Recognition of a fungal flavodoxin-like domain by a minibinder

An isoleucine near the end of the target chain presented its branched, nonpolar side chain from a helix otherwise dotted with aspartates. With a neighbouring loop and strand, it formed the site studied here, on the flavodoxin-like domain of the bifunctional cytochrome P450/NADPH--P450 reductase of Fusarium oxysporum. All structures and binding effects described came from computational prediction, and none from laboratory measurement.

Target sequence: MAIFYGSNSGTCEALANRLASDAPSHGFSATTVGPLDQAKQNLPEDRPVVIVTASYEGQPPSNAAHFIKWMEDLDGNDMEKVSYAVFACGHHDWVETFHRIPKLVDSTLEKRGGTRLVPMGSADAATSDMFSDFEAWEDIVL

Starting minibinder, 63 residues: MTPREKRVLLALFRKYPSQPYLTGPEEPPSEEQIRAFLRENGLTSEEEQRTVVSYYRRFDPSQ

The predicted pose of the binder on its target:
Amino acid sequence: MAIFYGSNSGTCEALANRLASDAPSHGFSATTVGPLDQAKQNLPEDRPVVIVTASYEGQPPSNAAHFIKWMEDLDGNDMEKVSYAVFACGHHDWVETFHRIPKLVDSTLEKRGGTRLVPMGSADAATSDMFSDFEAWEDIVL
Amino acid sequence: MTPREKRVLLALFRKYPSQPYLTGPEEPPSEEQIRAFLRENGLTSEEEQRTVVSYYRRFDPSQ
């Protein structure tokens, strides 16, 4: 399992590290964690890809901006060998921009031929216990 | 959630995709439709069905 995080405040990074800590007991012995920009032009095709990211006023985290730009330039079935899952963390600021970046990642990977492993998980720190939302999603992804 | 419940839940998401940014303004399935699918896939006890429905609804933006 390859875990990538997009995070300004460290929240998505913390959740990504927790997922990596929990993964071995569920059979994912070769789990890696890194910033989402490391996956630009380099999404693994030989293991599940997990993306833990957020929107900040509808914009990508600073360590995900190059990845998002690269994704918007994808074409055809470029992602046909990629299996992925996305978790969205953050606050709902405005209805129009709520989780825009995680939704863009999730829909674009599918549009480019990627295989969604589980539906996108989401947390809204303004309305819920973010760790409870993460744990429910983690239970189906692992 | 048991491995069997998880497999059926994932099949349920394929049958009834739950996220409007992917599906557009489709009417969501009723609980009765969901439970019928669960029974067809071998989850016949009330406890199993309640567990799977609960998880499905967490990923359905039901608003």

In the starting model, that isoleucine, target I140, lay against binder residues K6, Y55 and F59. From the binder's first helix, L10 and F13 covered target V118 and P119, while in the following loop Q19 hydrogen-bonded to the backbone of target M120 and Y21 to target D106. From the third helix, Y55 hydrogen-bonded to target D139 and R58 formed a salt bridge with target D133. Each variant was made by editing the current lead, initially this design, and was compared with it.

The first variant combined F13V with Y21V and underperformed in silico. F13 had rested on target P119, and Y21 had lain against target K103, D106 and M120. Valine has neither the reach of an aromatic ring nor a hydroxyl, which may explain the loss, but the variant could not be placed reliably on the target.

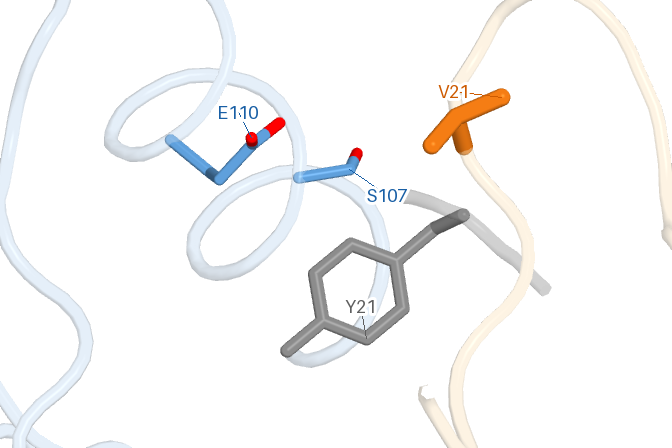
Y21V near target S107 and E110, with the old binder laid onto the new pose, the old side chain gray, the new one orange and target residues blue. Each close-up shows one of several predicted models, with close polar atoms joined by dashes; the text follows the consensus of the predictions, so the two can differ.

M1I with F59M was predicted to weaken binding slightly. Binder M1 had only grazed the target, whereas F59 had sat among target M120, G121, W137 and I140. A flexible, nonpolar methionine may have been a partial substitute for the ring, although the new pose was too uncertain to show this.

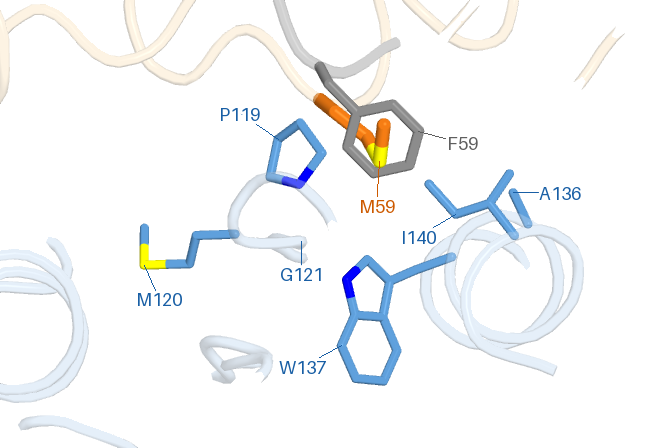
F59M among target P119, M120, G121, A136, W137 and I140.

A variant carrying K6L, L10Y, Y21D and L22D was predicted to bind more weakly. No dependable pose emerged. Leucine could not replace the hydrogen bonds from K6 to the backbone of target I140 and L142, and tyrosine added bulk where L10 had met target V118. The aspartates put charge where Y21 and L22 had supplied packing surface, the latter against target S107 and R116. Any of these changes could have contributed.

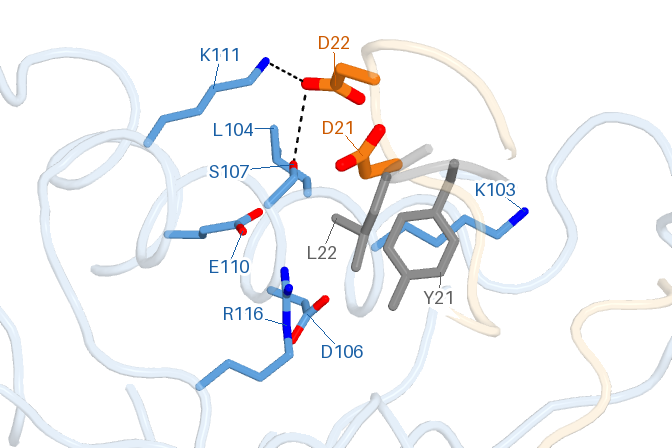
Y21D and L22D beside target K103, D106, S107, E110 and R116.

P20Q, S45D and E47A together were predicted to improve binding, and this variant became the current lead. P20 had made no stable contact, but Q20 hydrogen-bonded to the backbone of target M120, a role that Q19 gave up. Binder Y21 also traded its packing against target K103 and M120 for packing and a hydrogen bond with target R116. Glutamine's amide suits an exposed strand backbone because it can both donate and accept hydrogen bonds. Positions 45 and 47 stayed off the interface, making P20Q the likeliest contributor, though it was not tested alone.

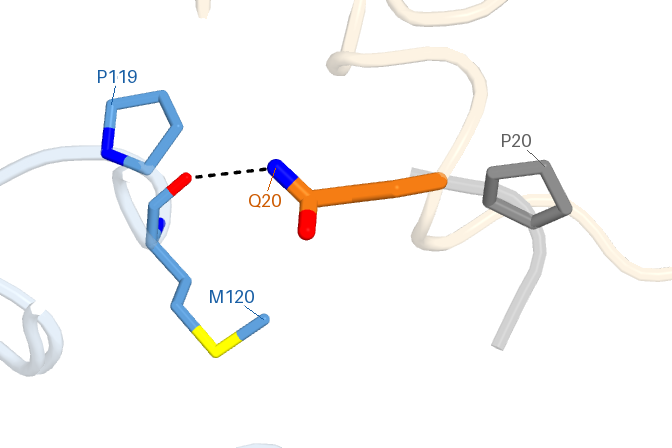
P20Q beside target P119 and M120.

The pairing of E5Q with S18P outperformed the current lead in silico and was carried forward. Position 5 had no lasting contact in either form, and position 18 lay against target P119 both before and after. New packing appeared elsewhere, between binder L9 and target I140 and between binder F59 and target P119. Proline restricts the backbone and may have steadied the loop, although removing the charge at position 5 could also have mattered.

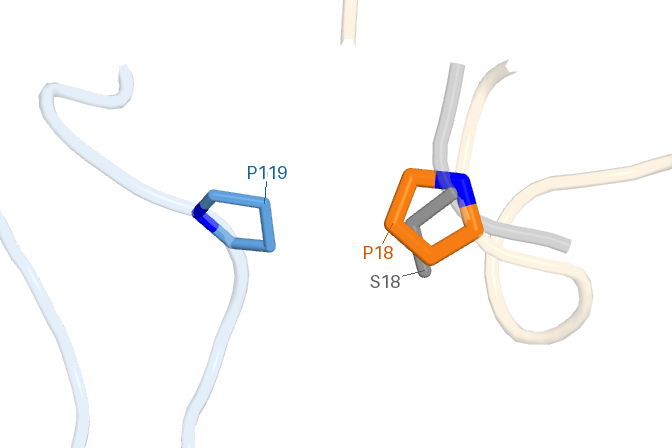
S18P next to target P119.

P18A, Q20I and Q49I were jointly predicted to impair binding. A18 still touched target P119, and position 49 remained out of contact. I20 leaned on target M120, but its hydrocarbon side chain could not reproduce glutamine's hydrogen bond. Binder Y55 and F59 also lost their packing against target A136 and W137, respectively. The result suggested that nonpolar contact was a poor exchange for a polar bond at this strand.

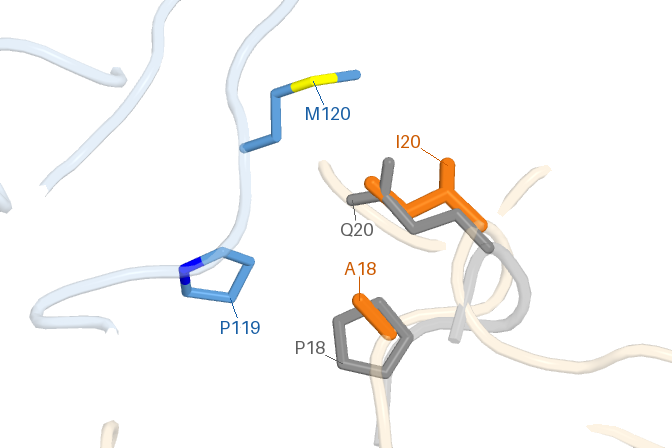
Q20I and P18A with target P119 and M120.

With Q5E, Q20I and L22E, the binder was predicted to bind far more weakly. Its position on the target was unresolved. Of the replaced residues, only Q20 had held a stable contact in the current lead, and its amide was again removed. The added glutamates may have deepened the loss by bringing negative charge toward a site rich in aspartates.

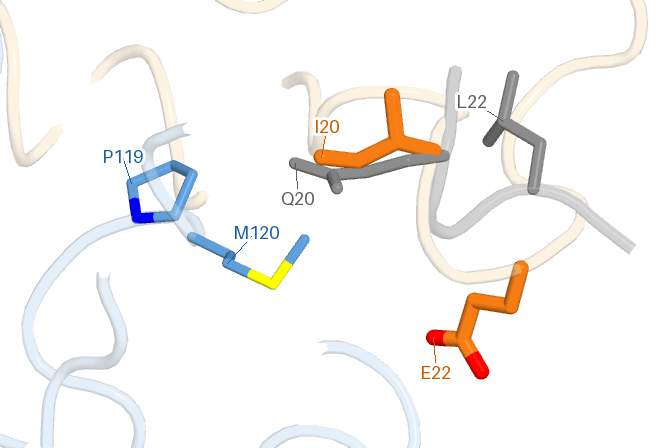
Q20I and L22E, shown with target P119 and M120.

The combination of Y55R, R58A and D60I underperformed in silico. R55 formed a salt bridge with target D139, hydrogen-bonded to the backbone of target A136 and stayed against target I140. A58, however, lost the salt bridge to target D133, while position 60 made no contact in either form. Hydrogen bonds from binder Q20 to target M120 and from binder Y21 to target D106 also disappeared. The new ion pairs, including one between binder K6 and target D139, apparently did not compensate.

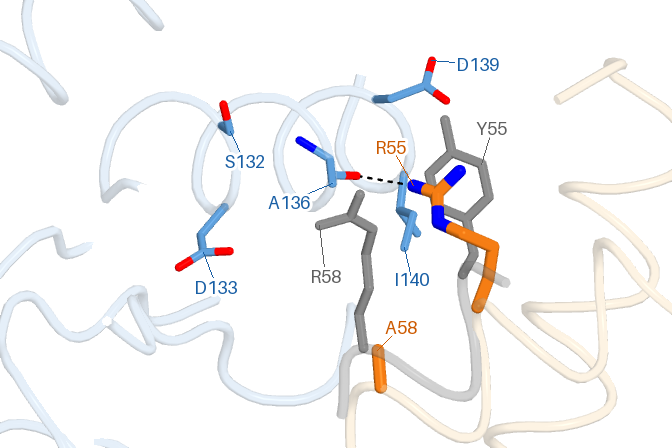
Y55R and R58A facing target S132, D133, A136, D139 and I140.

Y55F with R58E was predicted to be severely damaging. The model gave no trustworthy pose, but the former contacts suggested a reason. Phenylalanine lacked the hydroxyl that had engaged target D139, and glutamate put a like charge where arginine had paired with target D133. Both edits thus removed a partner for the acidic helix.

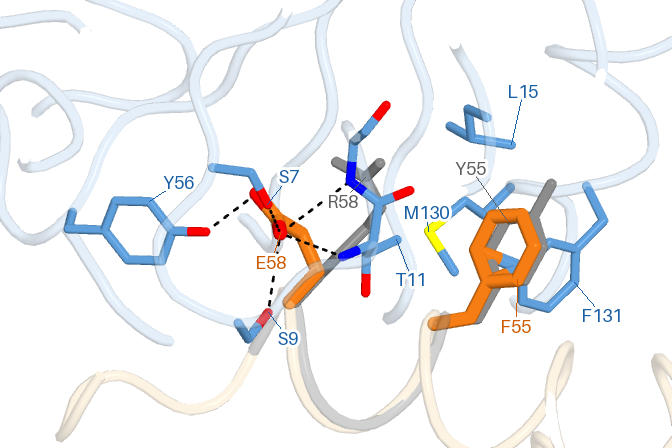
R58E and Y55F, with the old binder laid onto the new pose, near target S7, S9, T11, Y56, M130 and F131.

L22W and E26D were predicted to be tolerated, leaving binding about the same, and the current lead was retained. Neither loop position held a stable target contact before or after, which probably explains why even a bulky tryptophan made little difference. Binder K6 gained packing and a salt bridge with target D139 without evident benefit.

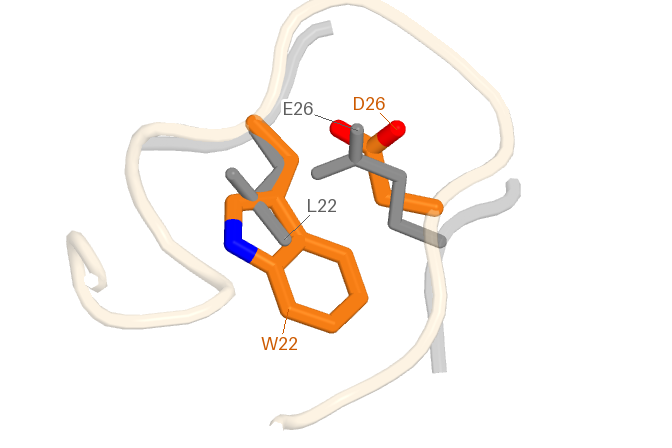
L22W and E26D, with no target residue close enough to be drawn.

A variant bearing Q5E, Q20H and P61A was predicted to bind more weakly. H20 only brushed target M120, and the backbone hydrogen bond was lost, while positions 5 and 61 remained away from the target. Binder K6 moved from the backbone of target D139 to that of I140 and L142, and binder Y55 and R58 each lost some packing. Histidine is polar, but its rigid ring may have followed the strand less readily than glutamine did.

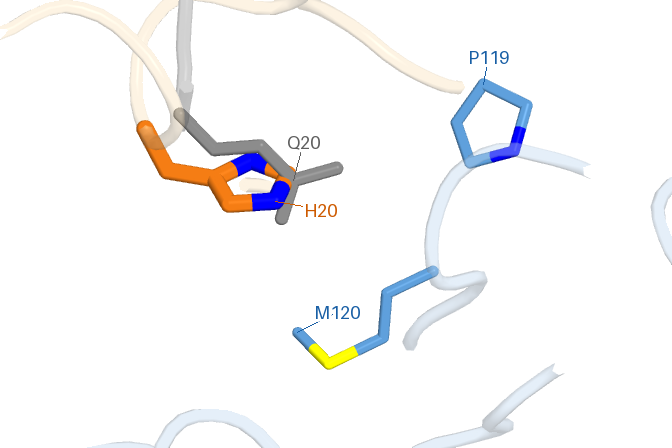
Q20H beside target P119 and M120.

L22W, F59L, D60S and S62P together were predicted to strengthen binding greatly, and all four passed into the current lead. F59 had spanned target P119, M120, W137 and I140, whereas L59 rested on I140 alone. The other edited positions made no stable contacts. Meanwhile, binder R58 gained hydrogen bonds to the side chain and backbone of target S132. A compact leucine may have let the third helix settle more favorably, but the contacts explained so large a gain only in part, and no edit was isolated.

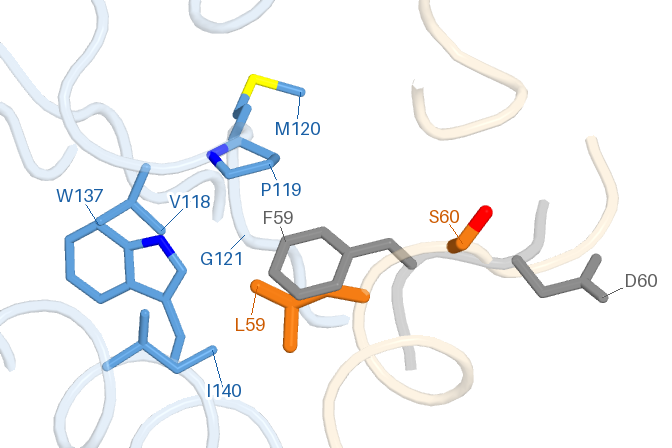
F59L and D60S with target V118, P119, M120, G121, W137 and I140.

The set L9M, Y55K, R58Q and L59Y underperformed the current lead by a wide margin in silico. No reliable arrangement of the complex was found. L9, Y55 and L59 had all lain against target I140, so its nonpolar cover was altered from several sides at once. Glutamine at position 58 also lacked the charge needed for the salt bridge to target D133.

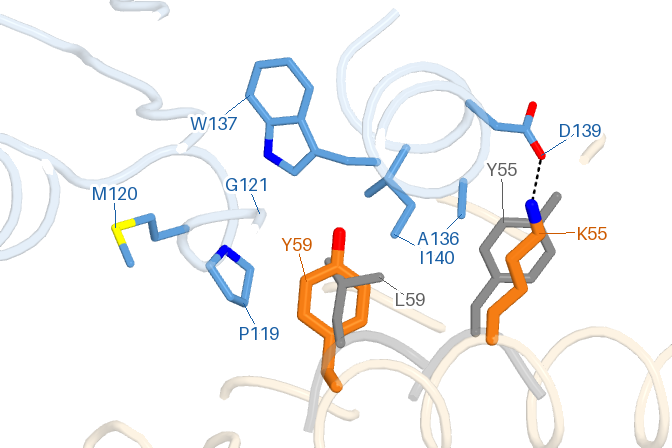
L59Y and Y55K near target P119, M120, A136, W137, D139 and I140.

K6M, Q20W, Y21Q and Q63D were predicted to impair binding sharply. The new contacts could not be assigned with confidence. In the current lead, K6 and Q20 had hydrogen-bonded to the target backbone, and Y21 had linked target D106, R116, P119 and M120, while Q63 had been free. Losing both the polar anchors and the tyrosine ring plausibly left the loop and first helix poorly attached.

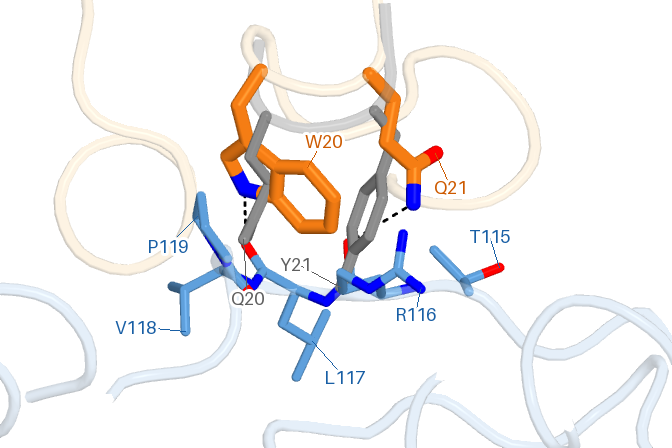
Y21Q and Q20W, with the old binder laid onto the new pose, near target T115, R116, L117, V118 and P119.

For K6R, F13V and Y21H, the prediction was much weaker binding. Here too the pose was uncertain. Arginine preserved the charge of K6, but valine shortened the side chain that had covered target P119, and histidine lacked tyrosine's reach toward target D106 and R116. As in the first variant, F13 and Y21 changed together, so their contributions could not be separated.

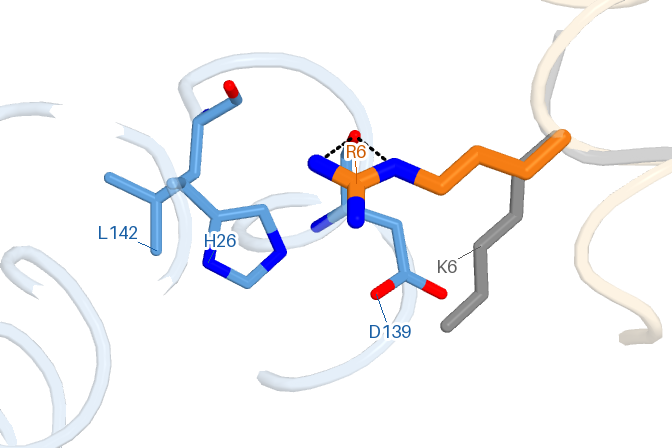
K6R, with the old binder laid onto the new pose, near target H26, D139 and L142.

R7E, Q20H and L59Y were predicted to weaken binding greatly. Position 7 stayed out of contact, and this time H20 kept the hydrogen bond to the backbone of target M120. Y59 left target I140 to lie along target P119, M120 and G121, bonding to the P119 backbone, and binder R58 lost its bond to the backbone of target S132. These shifts, or the charge reversal at position 7, may have outweighed the added contacts.

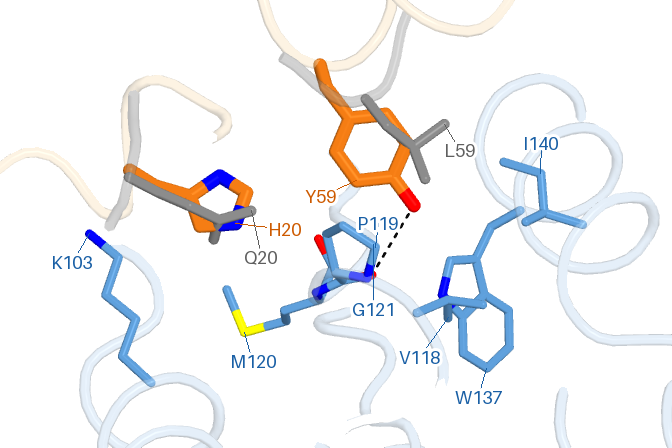
L59Y and Q20H with target V118, P119, M120, G121, W137 and I140.

V52A with Y55F was predicted to be highly damaging. F55 still covered target A136 and I140 but lost both the hydrogen bond and the packing with target D139. Fresh contacts from binder M1, K6 and L59 did not make up the difference. The missing hydroxyl was the most direct explanation, although V52A, which lay off the interface, could have loosened the binder's own fold.

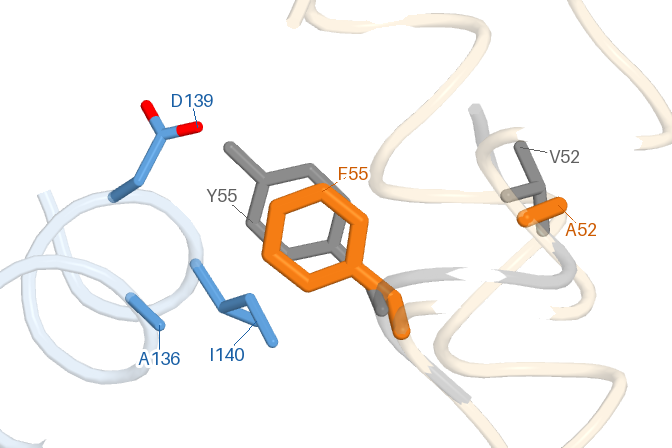
Y55F and V52A, shown with target A136, D139 and I140.

The best design overall was the variant that introduced L22W, F59L, D60S and S62P, having inherited P20Q, S45D, E47A, E5Q and S18P. It far outperformed the starting design in silico, and its interface was predicted with moderate confidence.

Final sequence: MTPRQKRVLLALFRKYPPQQYWTGPEEPPSEEQIRAFLRENGLTDEAEQRTVVSYYRRLSPPQ

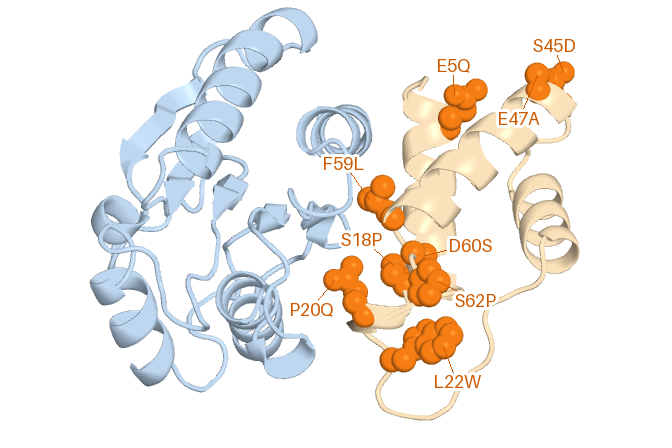
The final complex, with the target pale blue, the binder pale orange and side chains that differ from the start as orange spheres.

The predictions favored a binder that covered the site's nonpolar residues while satisfying the polar groups around them. Binder L9, Y55 and L59 enclosed target I140, binder L10 met target V118, and binder F13 and P18 lay against target P119. Along the acidic helix, the preferred partners were a tyrosine at position 55 for target D139, an arginine at 58 for target S132 and D133, and a lysine at 6 for the backbone. In the binder's loop, the models favored glutamine at 20 for the backbone of target M120 and tyrosine at 21 to bridge target D106 and R116.

Because the edits came in groups, these preferences remained inferences. The predictions argued against shrinking the aromatic residues at 13 and 21, replacing the amide at 20, removing the hydroxyl at 55 or the positive charge at 58, and putting tyrosine in place of leucine at 59. Variants with acidic side chains at contact positions also fared poorly, whereas a large neutral side chain at position 22, outside the final interface, was predicted to be tolerated.